User: The target is the peptidase S59 domain of nucleoporin NUP145 from Chaetomium thermophilum.

Target sequence: PGAYWMSPTADDIRAMNRMQRQRVVGFTVGRENVGSVQFKVPVDLSNINLDDLFGTIVILEPRSATVYPNAAKKPPMGKGLNVPALISLEHSWPRGGPTIKGRRLERHIERLKSIPDTTFESYDPETGVWAFSVEHF

Starting antibody Fv: VH: QVQLVQSGAEVKKPGASVKVSCKASGYTYYLYYLNWVRQATGQGLEWMGWIIFAVDGTGYAQKFQGRVTMTRNTSISTAYMELSSLRSEDTAVYYCARREIRGDDGYLDYWGQGTTVTVSS VL: QSVLTQPPSVSAAPGQKVTISCSGSSSKLRRRPFSWYQQLPGTAPKLLIYDNSKRPSGIPDRFSGSKSGTSATLGITGLQTGDEADYYCGTLDSGWGYRFVFGGGTKLTVL

Folding the sequences together gives this model.
């Protein structure tokens, strides 16, 4: 897996004034060749240590995205990063890889659509990019 | 083959509004801003703002705050820029242009063909 | 807000080399990569250079870019009459709501 990134960058966020940091629009955390989490509402980053975000609060691993792995530190729904989000995970092919077609592909998509507490958005069989929404973490 | 296809030319009177569309194809919209840029005849490029397709987030240039509204319809991969209270100074070609959310650098990699808006009495 | 200053025009003969400068007004641009856009007459702008010096697929290597401090330079060698266009530098000017900033543009005339 590649390097983590965020948008706006950490430097850009640090350059914002306090009011701006309390309401960052389009905040996104990603990891090269793994995937991303796009937060669907403005988020308050003023009390989050940006140096301690990657691989701790937001964990992106192959075919896996976790926000707040420590449930004791997870804020209430609607606070911090516990907000609605769009998640994209690369290389989410079924066993057999990107060449799977027909009924096997259809069954894979049905499985992705059945995952609890997610709303299926899309699946690209060529790249294996699976996108889905969650209402919270 | 990324494409951004814009709506056709508009002629408006001062005080009216105009809504320009930009239909995106050839890419998955999730990790891109769509920017709006205008250019009056013989003048340079003027950035107006951006919209994030996936999350309906916007950011507007201060000059247009209160007069511009950017929206999108993800089901048809189309973004809109509406400019109200038009004046003759708003006569320009309006472009949509794509920017990747990922990465440290901002650049506008694909542009629409432009939409001419003429504001005349 | 940062200002990007370009010369209004440059000219050179076919086959020659030309450079176009883009000077940033703010020290914050020291860390910002620059991009360049070519606008042929009557057409939309097109990305020419990104990340200071990188070329998109399809842009020939006679177009080059560089950055020093808060200033960027576009170089064009082997000038052709089809290079006659307006050239804009641009960068992402950070802050609340993020804005893109363009230089004023440089008209290249190939004589």
């Amino acid at each position: 897996p590649g390097a983590y990134w965020m948008s706006p960058t950490a430097d850009d966020i640090r350059a914002m004034n306090r009011m701006q940091r309390q309401r960052v629009v389009g905040f996104t955390v990603g990891r090269e060749n793994v995937g991303s989490v796009q937060f669907k509402v403005p988020v308050d980053l003023s009390n989050i240590n940006l140096d301690d975000l990657f691989g701790t609060i937001v964990i992106l691993e192959p075919r896996s995205a976790t926000v707040y792995p420590n449930a004791a530190k997870k804020p209430p729904m609607g606070k911090g990063l516990n907000v609605p989000a769009l998640i994209s995970l690369e290389h989410s092919w079924p066993r057999g890889g990107p060449t799977i077609k027909g009924r096997r592909l259809e069954r894979h998509i049905e499985r992705l659509k059945s995952i609890p507490d997610t709303t299926f958005e899309s699946y690209d069989p060529e790249t294996g990019v699976w996108a889905f929404s969650v209402e919270h973490f | 083959q990324v494409q951004l296809v814009q709506s056709g030319a508009e002629v408006k009177k001062p005080g009216a509004s105009v809504k320009v569309s930009c239909k995106a194809s050839g890419y998955t919209y999730y990790l891109y801003y769509l920017n709006w840029v205008r250019q009056a005849t013989g003048q340079g490029l003027e950035w107006m703002g951006w919209i994030i397709f996936a999350v309906d987030g916007t950011g507007y240039a201060q000059k247009f705050q209160g007069r511009v509204t950017m929206t999108r319809n993800t089901s048809i991969s189309t973004a809109y820029m509406e400019l109200s209270s038009l004046r003759s100074e708003d006569t320009a070609v309006y472009y949509c242009a794509r920017r990747e959310i990922r990465g440290d650098d901002g650049y506008l990699d694909y542009w629409g063909q432009g939409t001419t808006v003429t504001v005349s009495s | 807000q940062s200002v990007l200053t370009q010369p209004p025009s440059v000219s050179a003969a076919p086959g020659q080399k030309v450079t176009i400068s883009c000077s940033g007004s703010s020290s914050k641009l020291r860390r910002r990569p620059f991009s360049w856009y070519q606008q042929l007459p009557g057409t939309a702008p097109k990305l020419l250079i990104y990340d200071n010096s990188k070329r998109p697929s399809g842009i020939p290597d006679r177009f080059s870019g560089s950055k020093s401090g808060t200033s960027a330079t576009l170089g064009i060698t082997g000038l052709q009459t089809g290079d006659e266009a307006d050239y804009y530098c641009g960068t992402l000017d950070s802050g609340w709501g993020y804005r893109f900033v363009f230089g004023g543009g440089t008209k290249l005339t190939v004589l």

All structures and outcomes here are computed, not measured.

The first candidate carries H:R102L, L:R32N and L:Y98K (H: heavy chain, L: light chain, target unprefixed, each numbered sequentially). Do these changes reduce affinity?

Advisor: Yes, predicted affinity drops sharply. In the starting design, H:Arg102 rests against Trp5 and forms a salt bridge with Glu32. L:Arg32 pairs with Asp12, and L:Tyr98 hydrogen-bonds to that same acid while touching Pro8. The candidate cannot be placed reliably on the target, so its contacts are unknown and no single change takes the blame. The starting design remains the parent sequence.

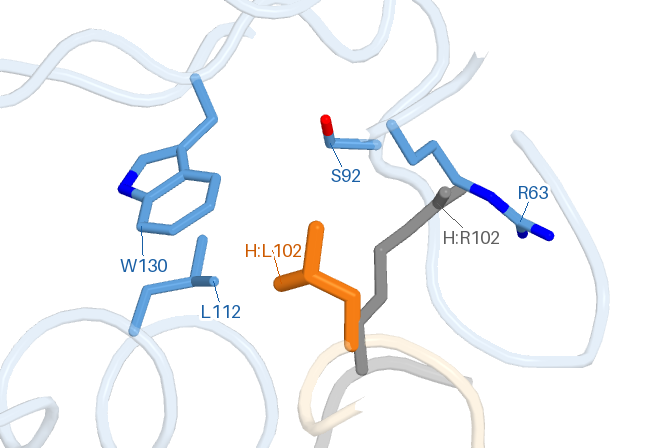
H:R102L near Arg63, Ser92, Leu112 and Trp130, with the old binder overlaid on the new pose, the old side chain gray, the new one orange and target residues blue. These views use one predicted model apiece and draw its polar contacts as dashes; the discussion ignores those that don't recur across predictions.

User: Does H:G57Y with H:R102Q help or hurt?

Advisor: It hurts predicted binding badly. H:Gly57 only grazes Val25, and tyrosine adds considerable bulk there, while glutamine lacks the charge that pairs H:Arg102 with Glu32. Either could matter, but no dependable binding arrangement emerges to examine.

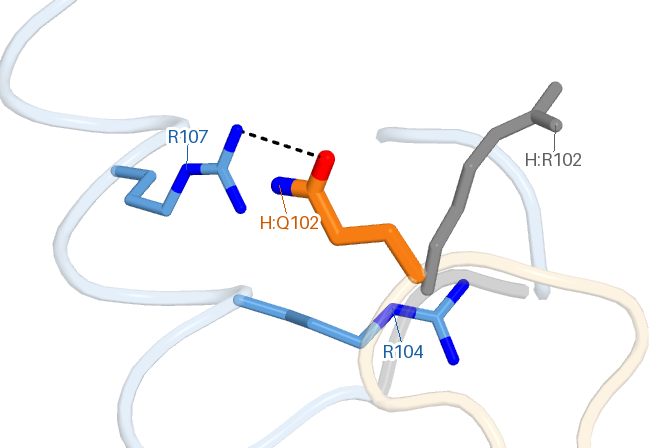
H:R102Q near target Arg104 and Arg107, with the old binder overlaid on the new pose.

User: Give a verdict on L:W96D: tighter, looser or the same?

Advisor: Tighter, by prediction. L:Trp96 lies against Gln20 and Arg23, whereas the aspartate makes no lasting contact. Nearby, L:Tyr98 gains a hydrogen bond to the Val25 backbone. Removing the bulky indole may let the loop settle better, though the contacts explain the gain only partly. This becomes the parent sequence.

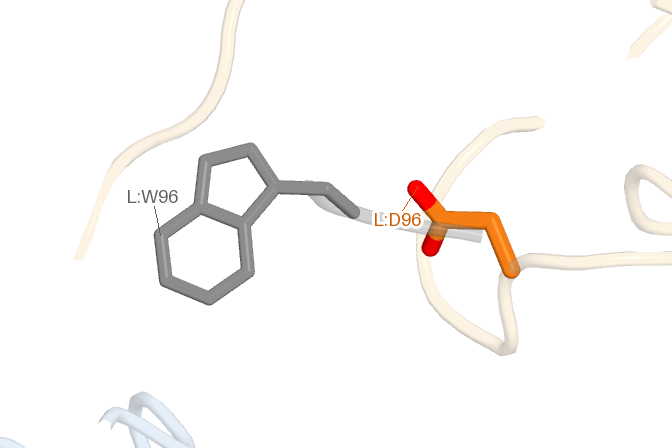
L:W96D, with the old binder overlaid on the new pose and no target residue near enough to draw.

User: If we swap in H:Y30Q and H:I101N, does the binder hold on any differently?

Advisor: Yes, it is predicted to lose some hold. H:Tyr30 packs against Leu86 and Ala131 and hydrogen-bonds to Ser122 and, through its backbone, Gln38. Glutamine merely brushes this patch. H:Asn101 bonds to Ser7 and Thr28, where isoleucine has a backbone bond to Ser7, but the parent's salt bridge from L:Arg31 to Asp12 disappears. The added polar contacts apparently cannot repay these losses.

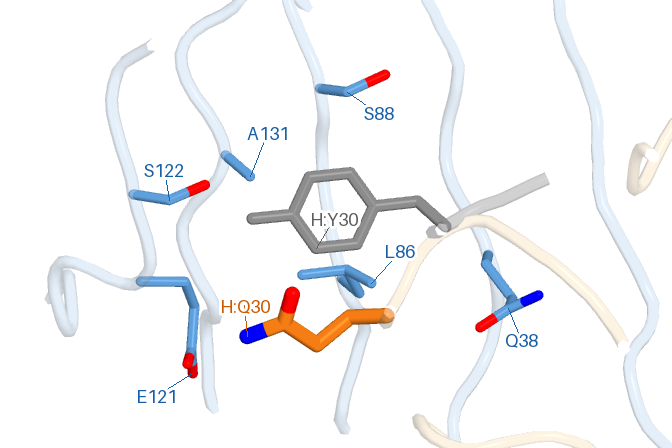
H:Y30Q among Gln38, Leu86, Glu121, Ser122 and Ala131.

User: Would H:V55D with L:R31Q help or hurt the interaction?

Advisor: Hurt, according to the prediction. H:Asp55 sits against Lys40 as valine does, without forming a salt bridge, so it may pay for shedding water and get little back. L:Gln31 gives up the arginine's pairing with Asp12, and H:Tyr30 loses its bond to Ser122.

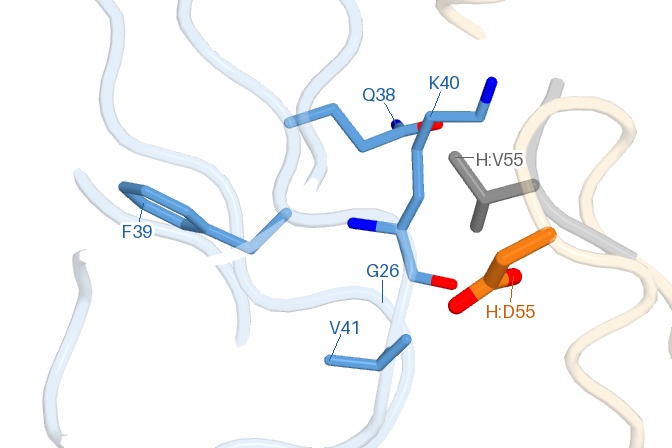
H:V55D beside Gly26, Gln38 and Lys40.

User: Do H:L31T, H:R102M and L:R31L reduce affinity?

Advisor: Yes, computed affinity falls steeply. The parent's H:Leu31 contacts Trp5, Ser36 and Gln38, and its two arginines pair with Glu32 and Asp12. Threonine is shorter than leucine, and neither arginine replacement is charged. Those losses are plausible causes, but the candidate's placement is too uncertain to read new contacts.

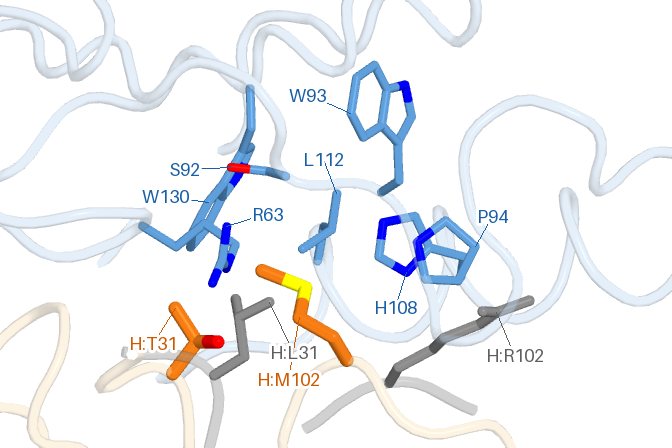
H:R102M and H:L31T with Arg63, Trp93, His108 and Trp130, the old binder overlaid on the new pose.

User: Does combining H:Y30L, H:L31S and L:R32N help or hurt?

Advisor: It hurts modelled binding. H:Leu30 keeps only Ala131 of the tyrosine's partners, H:Ser31 trades packing for a hydrogen bond to Gln38, and L:Asn32 skims Asp12 without the arginine's salt bridge. The binder also shifts: H:Tyr27 reaches Asp124 and Glu126, while heavy CDR3 loses its bonds to Ser7 and Glu32.

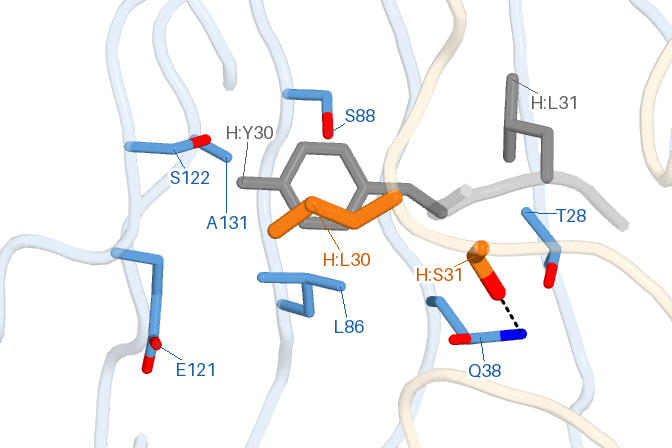
H:Y30L and H:L31S near Gln38, Leu86, Ser122 and Ala131.

User: Is H:G103S tighter, looser or the same?

Advisor: Looser, in the prediction. This CDR3 glycine scarcely meets Thr9, and serine finds no stable partner. H:Ile101 gains packing against Trp5 and Thr28, but H:Arg102 loses its salt bridge to Glu32. Since the change comes alone, it suggests that glycine permits a loop shape that positions the neighbouring arginine.

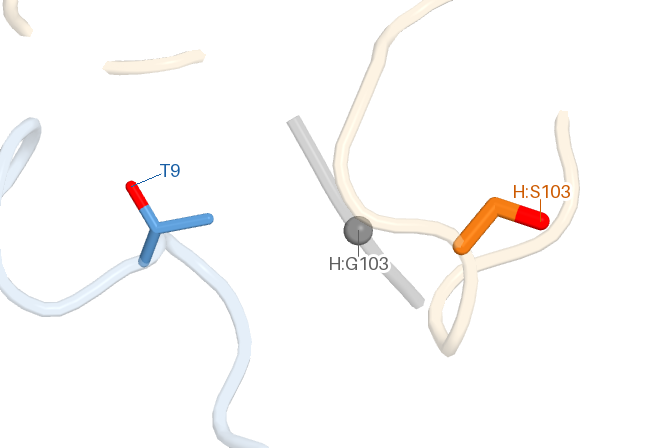
H:G103S beside Thr9.

User: With H:Y30I, H:I52N and L:R31K, does the binder hold on any differently?

Advisor: Yes, its predicted grip weakens. H:Ile30 preserves the backbone bond to Gln38 and the packing against Leu86 and Ala131, but not the bond to Ser122. H:Asn52 turns a glancing contact with Gln38 into a hydrogen bond, and L:Lys31 pairs with Asp11 instead of Asp12. H:Ile101 also loses its bond to Ser7, so the cost may be spread across the interface.

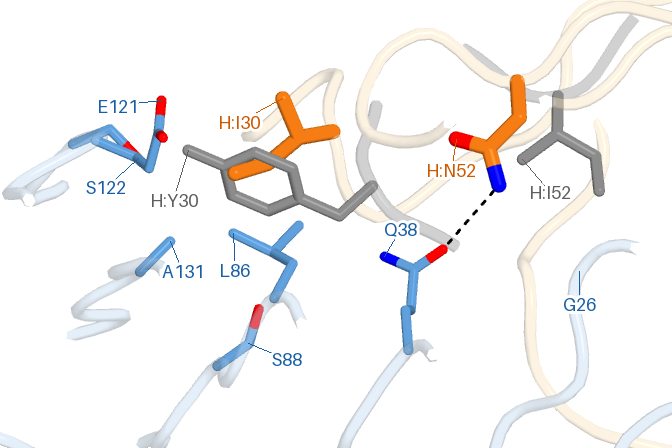
H:Y30I and H:I52N with Gly26, Gln38, Leu86, Ser122 and Ala131.

User: Would L:R31S with L:G97T help or hurt?

Advisor: Help, though the predicted gain is slight. L:Ser31 gives up the salt bridge to Asp12. In light CDR3, however, L:Thr97 packs against Pro8 and Asp12 and hydrogen-bonds to the latter, which glycine hardly reaches. Threonine's methyl and hydroxyl groups may offset the lost charge pair. Both changes enter the parent sequence.

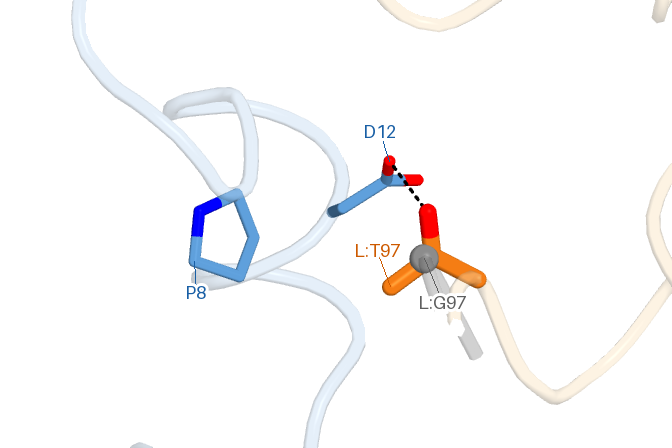
L:G97T beside Pro8 and Asp12.

User: Do H:Y30I, H:Y33W and H:G57L reduce affinity?

Advisor: Yes, affinity is expected to decrease greatly. H:Ile30 keeps the contacts with Gln38, Leu86 and Ala131 and adds Ser88. H:Trp33 loses the tyrosine's faint touch on Ser7, and H:Leu57 meets Lys40 where glycine grazes Val25. L:Thr97 loses its Pro8 packing and Asp12 bond. Added bulk may disturb the fit, but the contacts do not explain so large a drop.

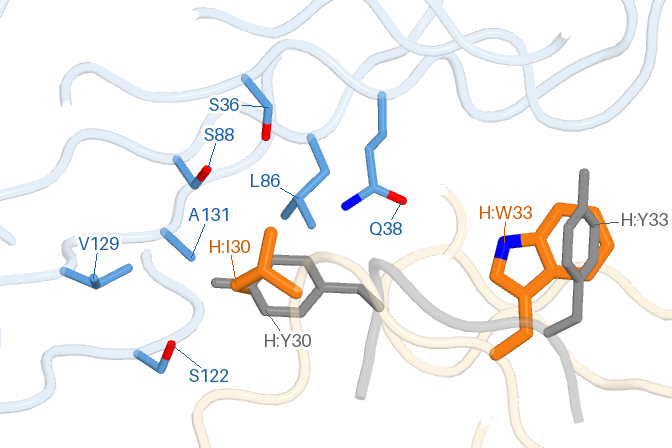
H:Y30I and H:Y33W with Gln38, Leu86, Ser88 and Ala131.

User: Does H:G103A with L:T97H help or hurt?

Advisor: It hurts computed binding. L:His97 retains threonine's contacts and adds a hydrogen bond to Ser7, while H:Ala103, like glycine, touches the target only lightly. Elsewhere, H:Tyr30 loses its backbone bond to Gln38. The result fits a preference for H:Gly103, although this pair does not isolate it.

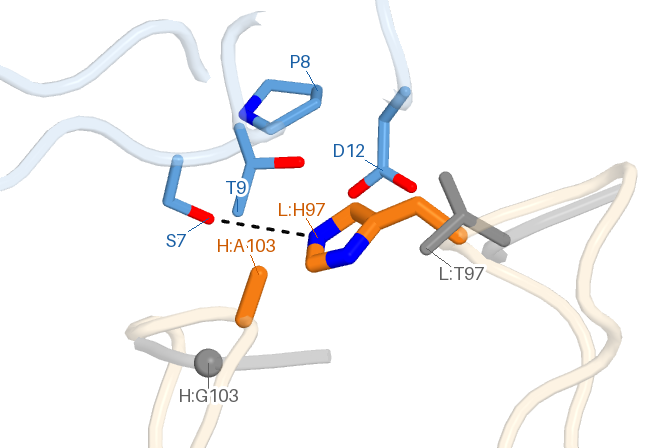
L:T97H and H:G103A near Ser7, Pro8, Thr9 and Asp12.

User: What is the verdict on H:A54G, H:V55T and L:D96Y: tighter, looser or the same?

Advisor: Tighter, as modelled. L:Tyr96 lies against Asp12, Ala15 and Met16, giving its ring a partly hydrophobic surface that the aspartate leaves unused. In heavy CDR2, H:Thr55 keeps valine's contact with Lys40 and adds Gln38, polar neighbours that may suit its hydroxyl. H:Gly54 stays as marginal as alanine. L:Tyr98 gains a bond to the Thr9 backbone, although L:Thr97 loses its contacts and H:Asp104 approaches the like-charged Asp12. All three changes join the parent sequence, with the credit unresolved.

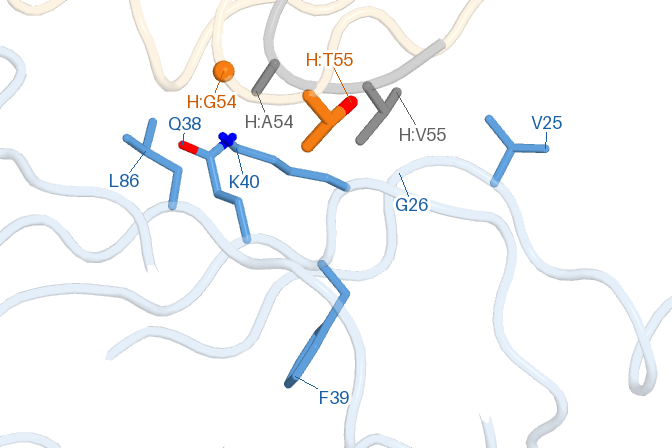
H:V55T and H:A54G near Val25, Gln38, Lys40 and Leu86.

User: If we swap in H:R102K and L:G95P, does the hold change?

Advisor: Not really; predicted binding is about the same. Lysine reproduces arginine's packing against Trp5 and salt bridge to Glu32, suggesting that either long, positive side chain can serve. L:Pro95 reaches Asp12 and Ala15, unlike glycine, but L:Tyr96 moves from those residues to Gln20 and Arg23, perhaps an even trade. Neither change is kept.

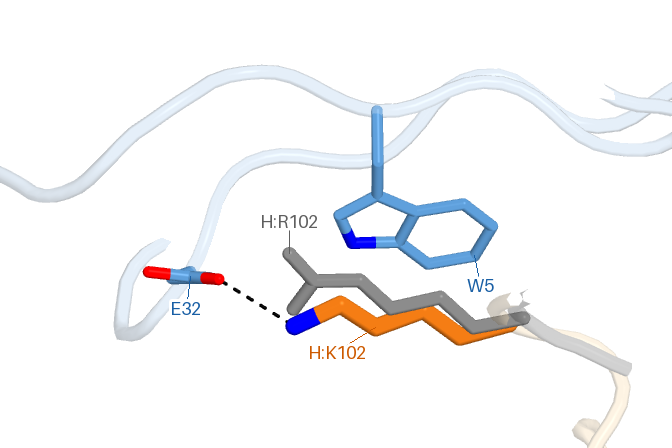
H:R102K beside Trp5 and Glu32.

User: Would H:Y30I, H:D104E and L:Y98W help or hurt the interaction?

Advisor: Hurt, and by a wide predicted margin. H:Ile30 keeps Gln38 and Leu86 but loses Ala131 and Ser122. H:Glu104 only brushes Trp5 and Thr9, where aspartate packs against Thr9. L:Trp98 still covers Pro8 and Asp12 but lacks tyrosine's hydrogen bonds to Asp12 and the Thr9 backbone, so an aromatic ring alone may not suffice there.

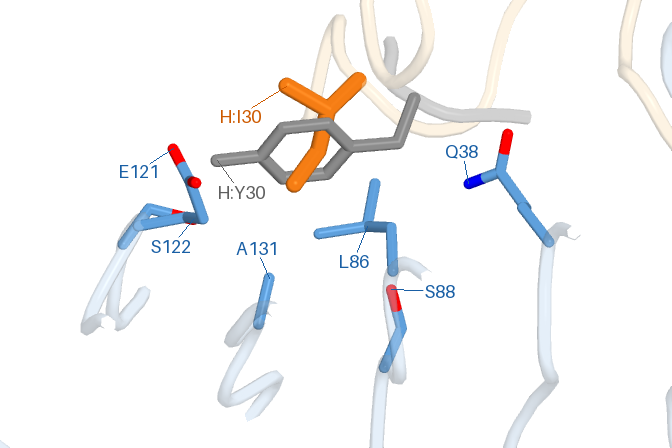
H:Y30I among Gln38, Leu86, Ser122 and Ala131.

User: Which design comes out best overall?

Advisor: The current parent sequence, predicted to bind far better than the start, with a confidently modelled interface. It carries H:A54G, H:V55T, L:R31S, L:W96Y (by way of aspartate) and L:G97T.

Final sequence: VH: QVQLVQSGAEVKKPGASVKVSCKASGYTYYLYYLNWVRQATGQGLEWMGWIIFGTDGTGYAQKFQGRVTMTRNTSISTAYMELSSLRSEDTAVYYCARREIRGDDGYLDYWGQGTTVTVSS VL: QSVLTQPPSVSAAPGQKVTISCSGSSSKLRSRPFSWYQQLPGTAPKLLIYDNSKRPSGIPDRFSGSKSGTSATLGITGLQTGDEADYYCGTLDSGYTYRFVFGGGTKLTVL

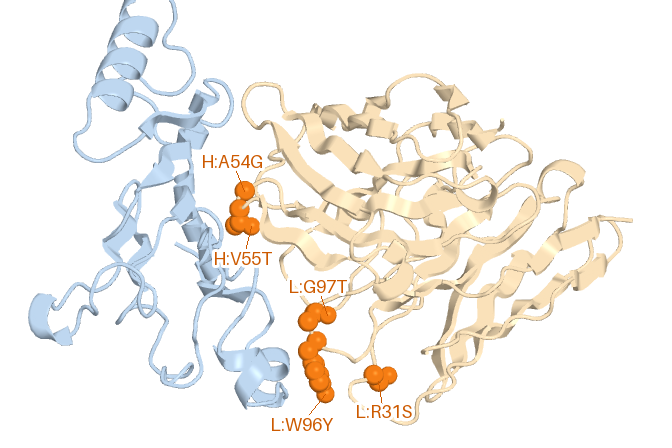
The whole final complex, with the target pale blue, the binder pale orange and side chains that differ from the start as orange spheres.

User: What does this target want from a binder?

Advisor: The predictions favor three anchors. One is a long, positive side chain at H:102, lying against Trp5 and pairing with Glu32. Another is H:Tyr30, which covers Leu86 and Ala131 while bonding to Gln38 and Ser122. The third surrounds Asp12, with salt bridges from L:Arg30 and L:Arg32 and a hydrogen bond from L:Tyr98. Around these, the best design places L:Tyr96 against Ala15 and Met16, and the small, polar H:Thr55 against Gln38 and Lys40.

The predictions argue against neutral residues at H:102, smaller side chains at H:30, and replacing L:Arg32 or L:Tyr98, although that evidence comes from combined changes. Single changes support avoiding tryptophan at L:96 and keeping glycine at H:103, where room for the loop to bend seems to matter more than direct contact.